Fitting a helical minibinder to an arrestin-like domain

A surface built from beta strands and loops poses a mixed chemical problem: a binder must cover exposed hydrophobic side chains while accommodating the charges and backbone polar groups between them. Here that surface belongs to an arrestin-like N-terminal domain-containing protein from Planctomycetota, and the minibinder has 91 residues. All structures and outcomes below are computed predictions, with no experiment to confirm them.

Target sequence: MARLRTIVSHRRLSGRPAAGVKSEARVVIRFDRGGRTYFPGETLGGEYRIEGLWPEDIRAVELSVLWHTEGKGDEDLAVHHFQRIPPDDFEMHGPPTGQFETVLPNSPLSYEGVTIKLRWCVRVRVFPRRGKEVVGEAGFRLGNLPAVEASWP

Starting binder: MPKRYRLGEQEGRGLVRLRLDQFAQANGIPITPENAEEVFASLSLEDQDAIVEEAERFMREFRAESRRSLGPYYTPEEADELLAEMKRRSR

In silico complex, binder last:
């Protein structure tokens, strides 16, 4: 399954799209590290970029670092880190971007079980002044170190 | 006899299923997404209690810490709304 780490590509020339057709809006999330596996106590950091929307068309951005379980009918979700960015924090003449940084907790660890999975992700929700919200999501793994006493998941 | 649990009624119900999954694998009990409720129901009350208590305690403690640490940036009510929204979009 493809992850929400999308390489930005221009369908045409760089800069503003041609008149009359607006490109699909999307959020690109990039972690500071190439690998997507982290351990308890490490710093998760990265950036996001909003494409296909002008800064003046954005009402708000919400960024969450969270975990959730995935399984039939019984889901949990909890937020570890949260940022809300109001419109006046974006530069009006540049692409809307932002950064995130948080120290990861000891638990719960990522889990790929038979009946249920526990997955961590960074999720960015963009609320345009008009139209539907745009969501970007990038998963990562919170793993257990081989020499560290196992913690409760 | 103590009251039996029903899977899905607990705070941290996804974590309950995770602990059940781990328990089944550790004990060589065949488990699938379809039979998880039957497997759980077949466990002793002591094992059911252990699984549920650990999951509920963990969820409460995690949420309590999140509320304490996120207070400047995120209220408990906003966290609950985010959870509800993500559940609606995921289903």
């Amino acid at each position: 399954m493809a992850r929400l780490r999308t390489i930005v590509s221009h369908r045409r020339l760089s800069g503003r799209p041609a008149a009359g057709v607006k490109s699909e809006a999307r959020v690109v999330i990039r972690f500071d590290r190439g690998g997507r596996t982290y351990f308890p106590g490490e710093t998760l950091g990265g950036e996001y970029r909003i494409e296909g929307l002008w800064p003046e068309d954005i009402r708000a951005v919400e960024l969450s670092v969270l975990w959730h379980t995935e399984g039939k009918g019984d889901e949990d979700l909890a937020v570890h880190h949260f940022q809300r960015i109001p419109p006046d924090d974006f530069e009006m003449h540049g692409p809307p971007t932002g950064q995130f940084e948080t120290v990861l907790p000891n638990s719960p660890l990522s889990y790929e079980g038979v009946t249920i999975k526990l997955r961590w992700c960074v999720r960015v929700r963009v609320f345009p002044r008009r139209g539907k919200e745009v969501v970007g999501e990038a998963g990562f793994r919170l793993g257990n170190l081989p020499a560290v006493e196992a913690s409760w998941p | 006899m103590p009251k039996r649990y029903r899977l899905g009624e607990q705070e941290g119900r996804g974590l309950v299923r995770l602990r059940l999954d781990q328990f089944a694998q550790a004990n060589g009990i065949p488990i699938t997404p379809e039979n998880a409720e039957e497997v759980f129901a077949s466990l002793s009350l002591e094992d059911q209690d252990a699984i549920v208590e650990e999951a509920e305690r963990f969820m409460r403690e995690f949420r309590a810490e999140s509320r304490r640490s996120l207070g400047p940036y995120y209220t408990p009510e906003e966290a609950d709304e985010l959870l509800a929204e993500m559940k609606r979009r995921s289903r």

Each candidate is made from the current lead, initially the starting binder, and compared with it. Its substitutions carry forward only if it becomes the lead.

1. Q: What do L15K, Q22Y and Y73I do together? A: The candidate is far inferior by the score. In binder helix 1, Lys15 adds a salt bridge to target Asp76 and Tyr22 reaches target Leu145, while Ile73 in helix 3 makes no steady contact. The binder shifts and loses hydrogen bonds to target Asp76 and Val79, which may outweigh the gains.

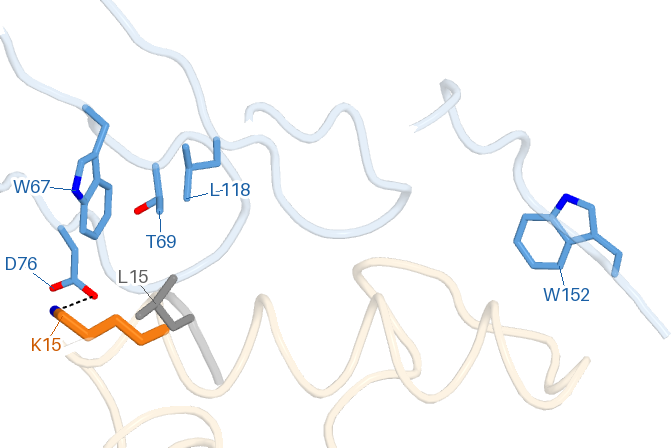
L15K beside target Trp67 and Asp76, with the old side chain gray, the new one orange and target residues blue. Only one of the repeated predictions is pictured each time, with dashes for its possible hydrogen bonds; only those that persist from model to model count as bonds in the text.

2. Q: How do L18R, F58N and L70F fare? A: By the score they are far inferior, and the binder cannot be placed reliably. In the current lead, Leu18 rests against target Tyr111, Ile116 and Leu118, Phe58 against target Ser107 and Pro108, and Leu70 against target His81. Putting a charge into the first, hydrophobic patch is one plausible cause.

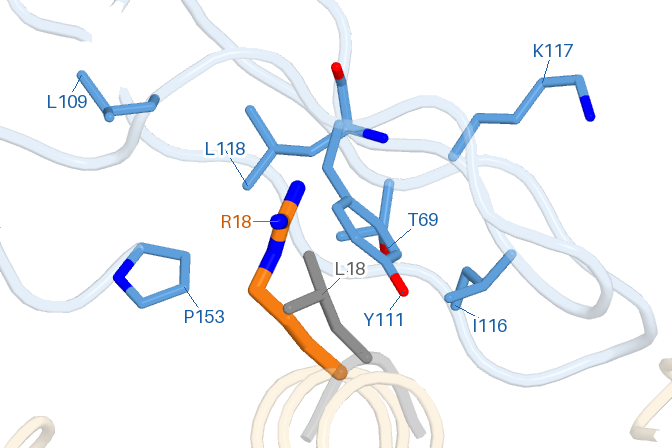
L18R overlaid on the lead's pose near target Tyr111, Ile116 and Leu118.

3. Q: What follows from R13A, R19L and M86H? A: This candidate is far superior by the score and becomes the current lead. In binder helix 4, Met86 touches target Leu77 and Arg123; His86 keeps Leu77, adds target Leu66 and Arg125, and makes a backbone hydrogen bond with Arg123. The helix 1 substitutions give up a salt bridge to target Asp74 and contact with target Trp152. Histidine's polar ring may suit its mixed surroundings, but the pose shifts and no substitution is tested alone.

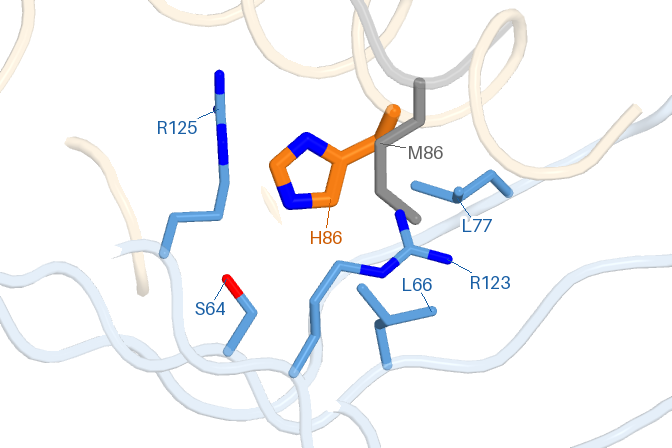
M86H among target Leu66, Leu77, Arg123 and Arg125.

4. Q: What does L15E do alone? A: It is far inferior by the score, with no dependable binding pose. Binder Leu15 lies against target Trp67 and makes a backbone hydrogen bond to target Asp76. Glutamate probably covers the aromatic ring poorly and repels the aspartate.

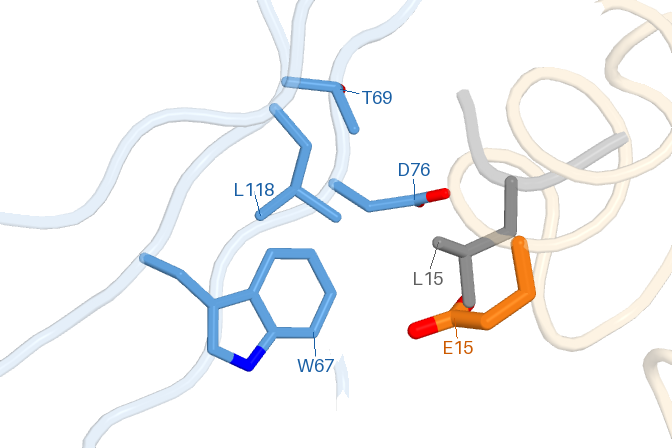
L15E overlaid on the lead's pose near target Trp67 and Asp76.

5. Q: How do D21M, T32I and S90K compare? A: The result is far inferior by the score, and its placement is uncertain. Binder Asp21 hydrogen-bonds to the target loop, including the backbone of Val114 and Thr115, a role methionine is unlikely to fill. Binder Thr32 only grazes the target, but Ser90 bonds to target Arg123, so its replacement may also matter.

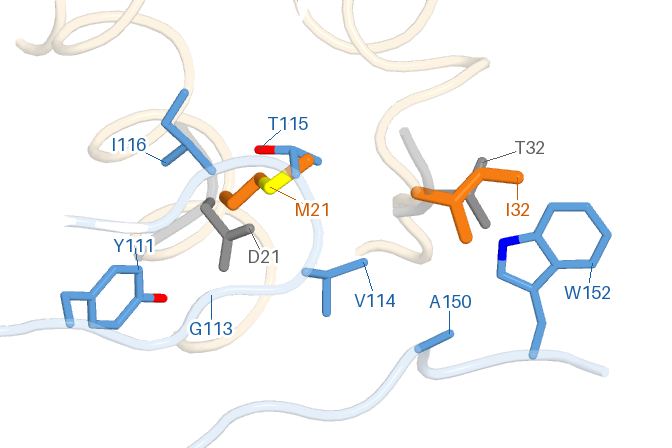
D21M and T32I overlaid on the lead's pose near target Tyr111, Val114 and Thr115.

6. Q: What about I31V, N35E and R89K? A: They prove far inferior by the score and yield no convincing complex. Binder loop residue Ile31 touches target Thr115, binder Arg89 pairs with target Glu133, and binder Asn35 has no steady partner. The shorter valine and lysine may lack reach, though the cause is unresolved.

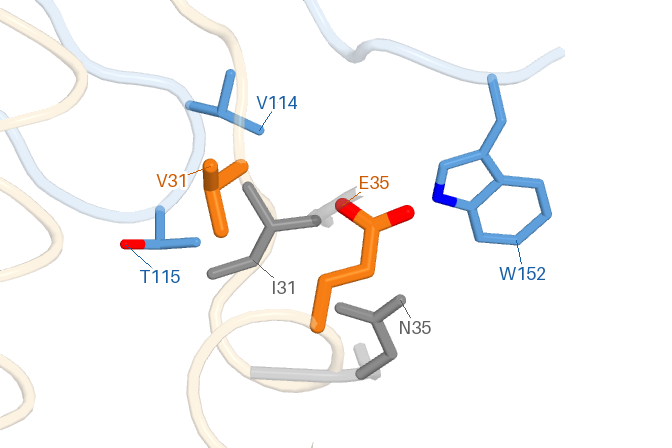
I31V and N35E overlaid on the lead's pose near target Val114 and Thr115.

7. Q: Where do L18F, Q22N and L83A leave the design? A: It is inferior by the score. Binder Phe18 keeps target Tyr111 and Leu118 but loses leucine's contact with Ile116, suggesting a poorer fit for the flat ring. Binder Asn22 still meets target Tyr111, while position 83 trades target Val79 for Leu77. Any of the three could contribute.

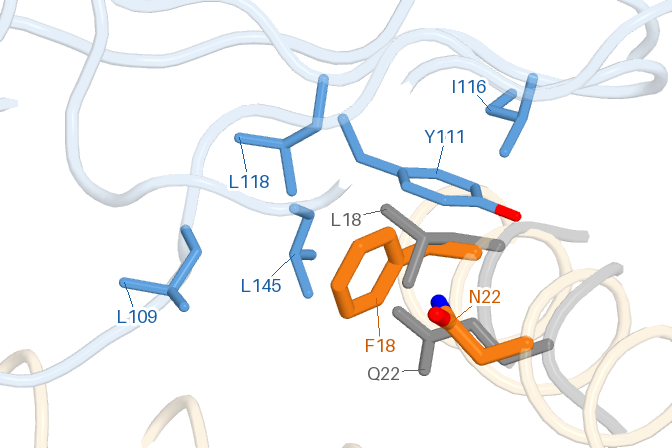
L18F and Q22N beside target Tyr111, Ile116 and Leu118.

8. Q: What is the effect of A13E? A: The candidate is about level by the score, so the current lead stays. Like alanine, binder Glu13 only brushes target Asp74 and Asp76, which may explain why its negative charge is tolerated.

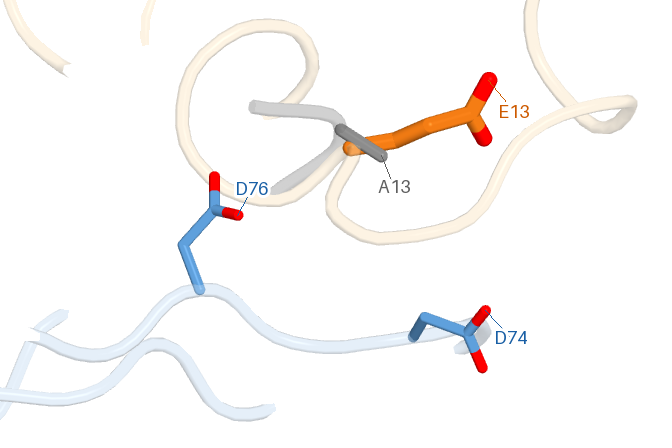
A13E near target Asp74 and Asp76.

9. Q: How do I31H, Y73D and Y74D perform? A: By the score, the combination is far inferior. Binder His31 retains contact with target Thr115. However, binder Asp73 loses tyrosine's contacts with target Phe82, Gln83 and Arg84, and binder Asp74 loses the hydrogen bond to target Glu62. Short carboxylates probably cannot cover this strand surface as aromatic rings do.

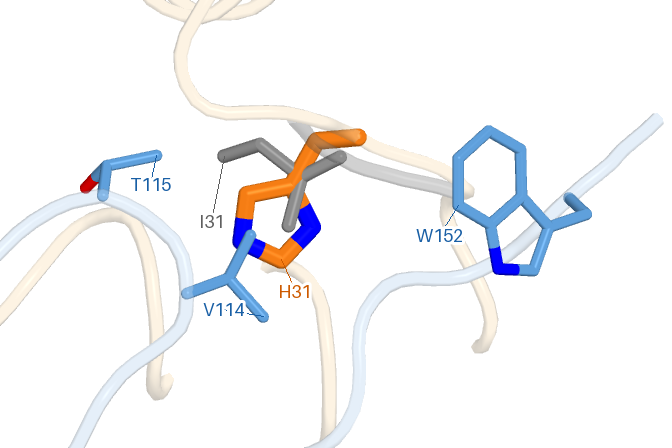
I31H beside target Val114, Thr115 and Trp152.

10. Q: What does A13H do? A: It leaves the score essentially unchanged and is not kept. Binder His13 again makes only glancing contact with target Asp74 and Asp76, consistent with a peripheral position.

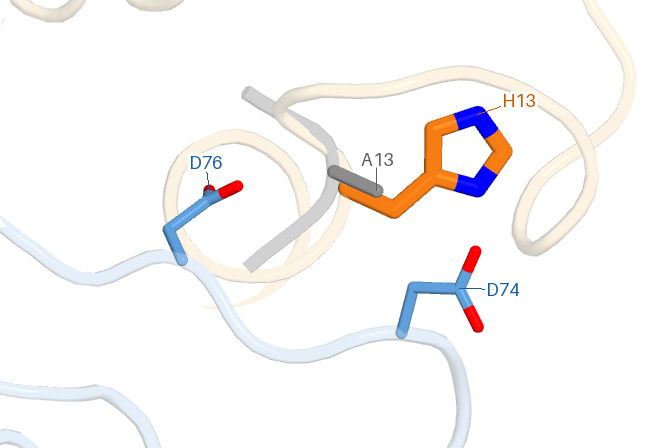
A13H near target Asp74 and Asp76.

11. Q: How does K87R fare? A: Arginine is inferior by the score. Lys87 in binder helix 4 lies along target Glu75, Asp76 and Leu77 and hydrogen-bonds to the Glu75 backbone. Arg87 holds none of these steadily, so shape appears to matter beyond charge.

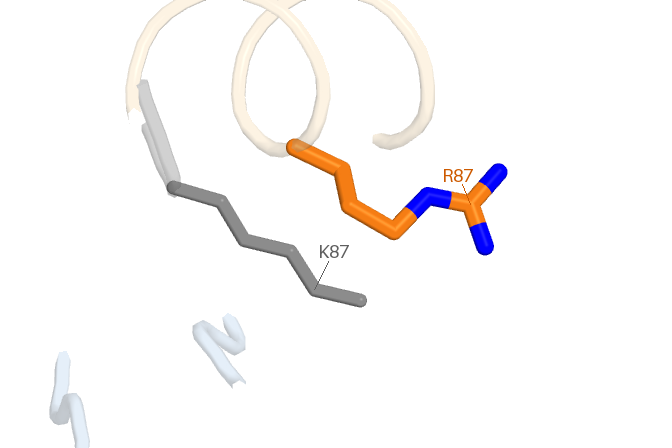
K87R, with the old binder overlaid on the new pose and no target residue close enough to draw.

12. Q: What comes of G12K, G14Q and H86G? A: The candidate is far inferior by the score and has no trustworthy pose. Binder Gly86 lacks the ring that meets target Leu66, Leu77 and Arg125. Side chains at binder positions 12 and 14 may also crowd target Asp76, to which binder Gly14 makes a backbone hydrogen bond.

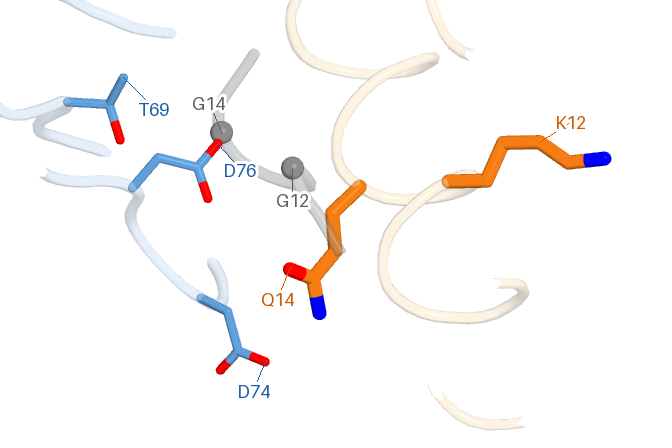
G14Q and G12K overlaid on the lead's pose near target Asp74 and Asp76.

13. Q: And A13F, T32V and R91H? A: These are far inferior by the score, leaving the binder's position uncertain. All three original binder residues merely skim the target, so the contacts do not explain the result.

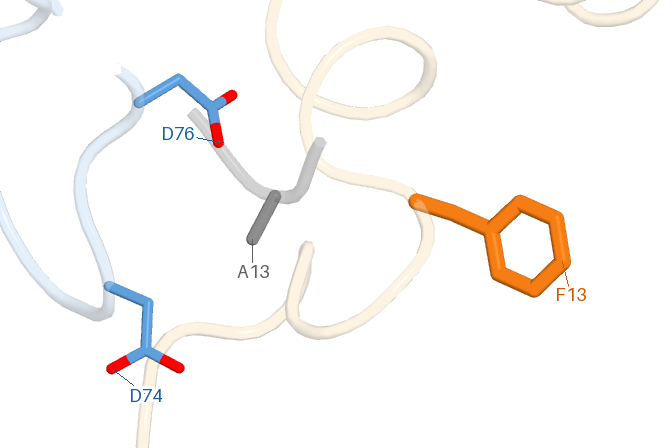
A13F overlaid on the lead's pose near target Asp74 and Asp76.

14. Q: What happens with P33N? A: This single substitution is far inferior by the score, and no reliable complex emerges. Pro33 in binder helix 2 rests on target Val114. Asparagine may sacrifice both that nonpolar contact and proline's backbone rigidity.

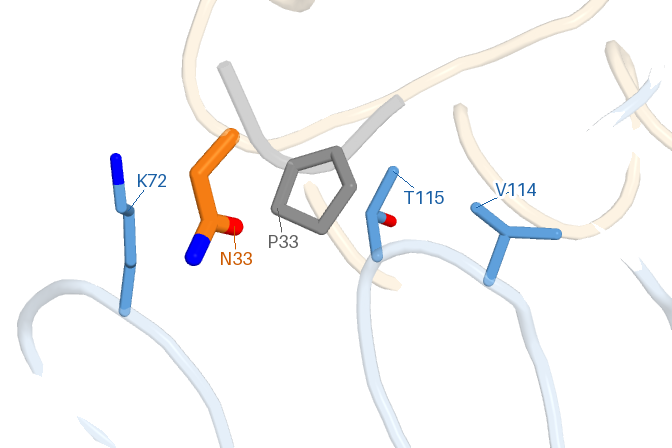
P33N overlaid on the lead's pose near target Val114 and Thr115.

15. Q: How do Q22E, F62H and H86L compare? A: The trio is far inferior by the score. Binder Glu22 still touches target Tyr111, but His62 in helix 3 exchanges phenylalanine's packing against target Trp67 and Pro108 for a hydrogen bond to Ser107. The pose shifts, carrying binder Leu86 over to target His80, His81 and Phe82, which suggests that the original anchoring is disrupted.

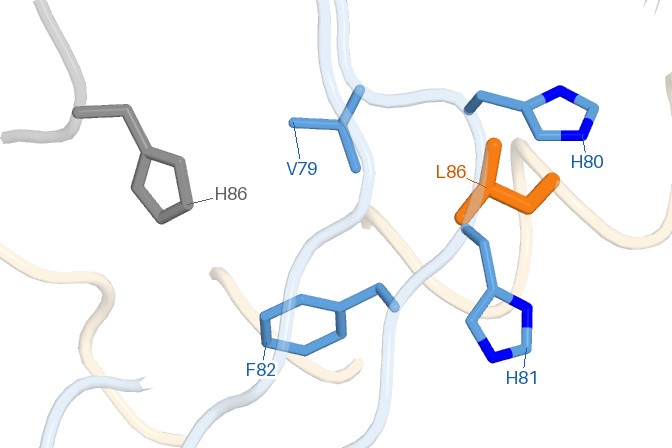
H86L near target His80, His81 and Phe82, with the old binder overlaid on the new pose.

16. Q: What does L83P do? A: By the score, proline is far inferior. Binder Leu83 sits against target Val79, whereas Pro83 only grazes target Leu77 and Ala78. Lacking a backbone NH, proline probably also disturbs helix 4.

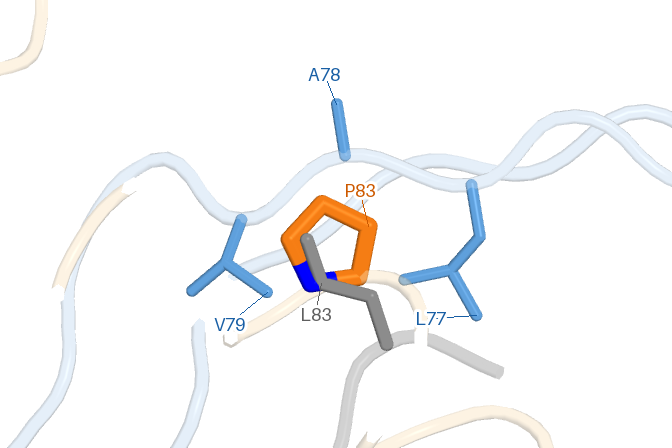
L83P beside target Leu77, Ala78 and Val79.

17. Q: What is the effect of S69I? A: It is superior by the score and becomes the current lead. Ser69 in binder helix 3 hydrogen-bonds to the backbone of target His80 and touches His81. Ile69 gives up that bond but spans target Val79, His80, His81 and Phe82, and the broader packing probably more than compensates.

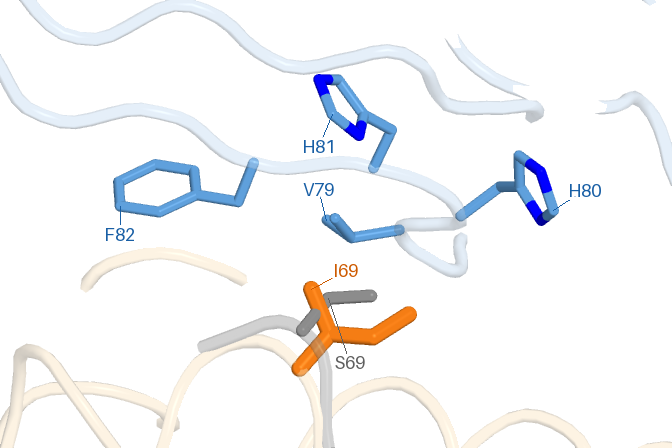
S69I against target Val79, His80, His81 and Phe82.

The best design overall is candidate 17, which carries R13A, R19L, S69I and M86H. It is far superior to the start by the score, and its interface is predicted with confidence.

Final binder: MPKRYRLGEQEGAGLVRLLLDQFAQANGIPITPENAEEVFASLSLEDQDAIVEEAERFMREFRAESRRILGPYYTPEEADELLAEHKRRSR

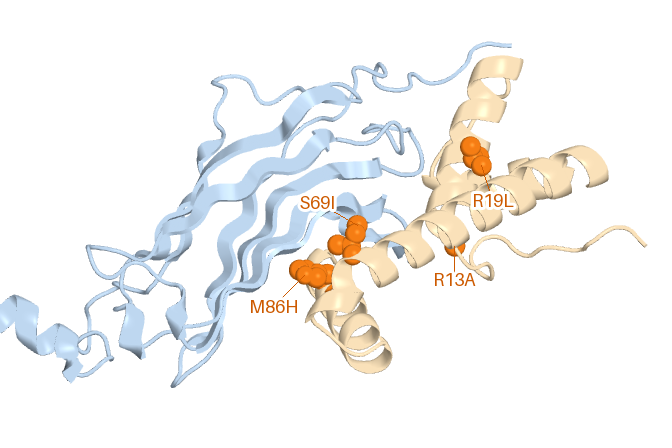
The final complex, with the target pale blue, the binder pale orange and side chains that differ from the start as orange spheres.

Around binder helix 1, the predictions favor Leu15 against target Trp67 and Leu18 against target Tyr111, Ile116 and Leu118. Gly14 lets the binder approach target Asp76, while binder Asp21 supplies hydrogen-bond acceptors for the target loop at Val114 and Thr115. Nearby, binder Pro33 is preferred to asparagine, and position 13 accepts alanine, glutamate or histidine about equally.

Across the strands, the predictions favor hydrophobic and aromatic cover: binder Phe62 on target Trp67 and Pro108, binder Ile69, Tyr73 and Tyr74 around target Phe82, and binder Leu83 on target Val79. Where the surface turns charged, the preferred binder has His86 beside target Arg123 and Arg125, lysine at position 87, and Arg89 paired with target Glu133.

Single substitutions support the preferences at binder positions 15, 33, 69, 83 and 87; the rest are inferred from grouped changes and contacts. The predictions disfavor charges on the hydrophobic patches, proline within helix 4, and replacing contacting aromatic rings with smaller polar groups.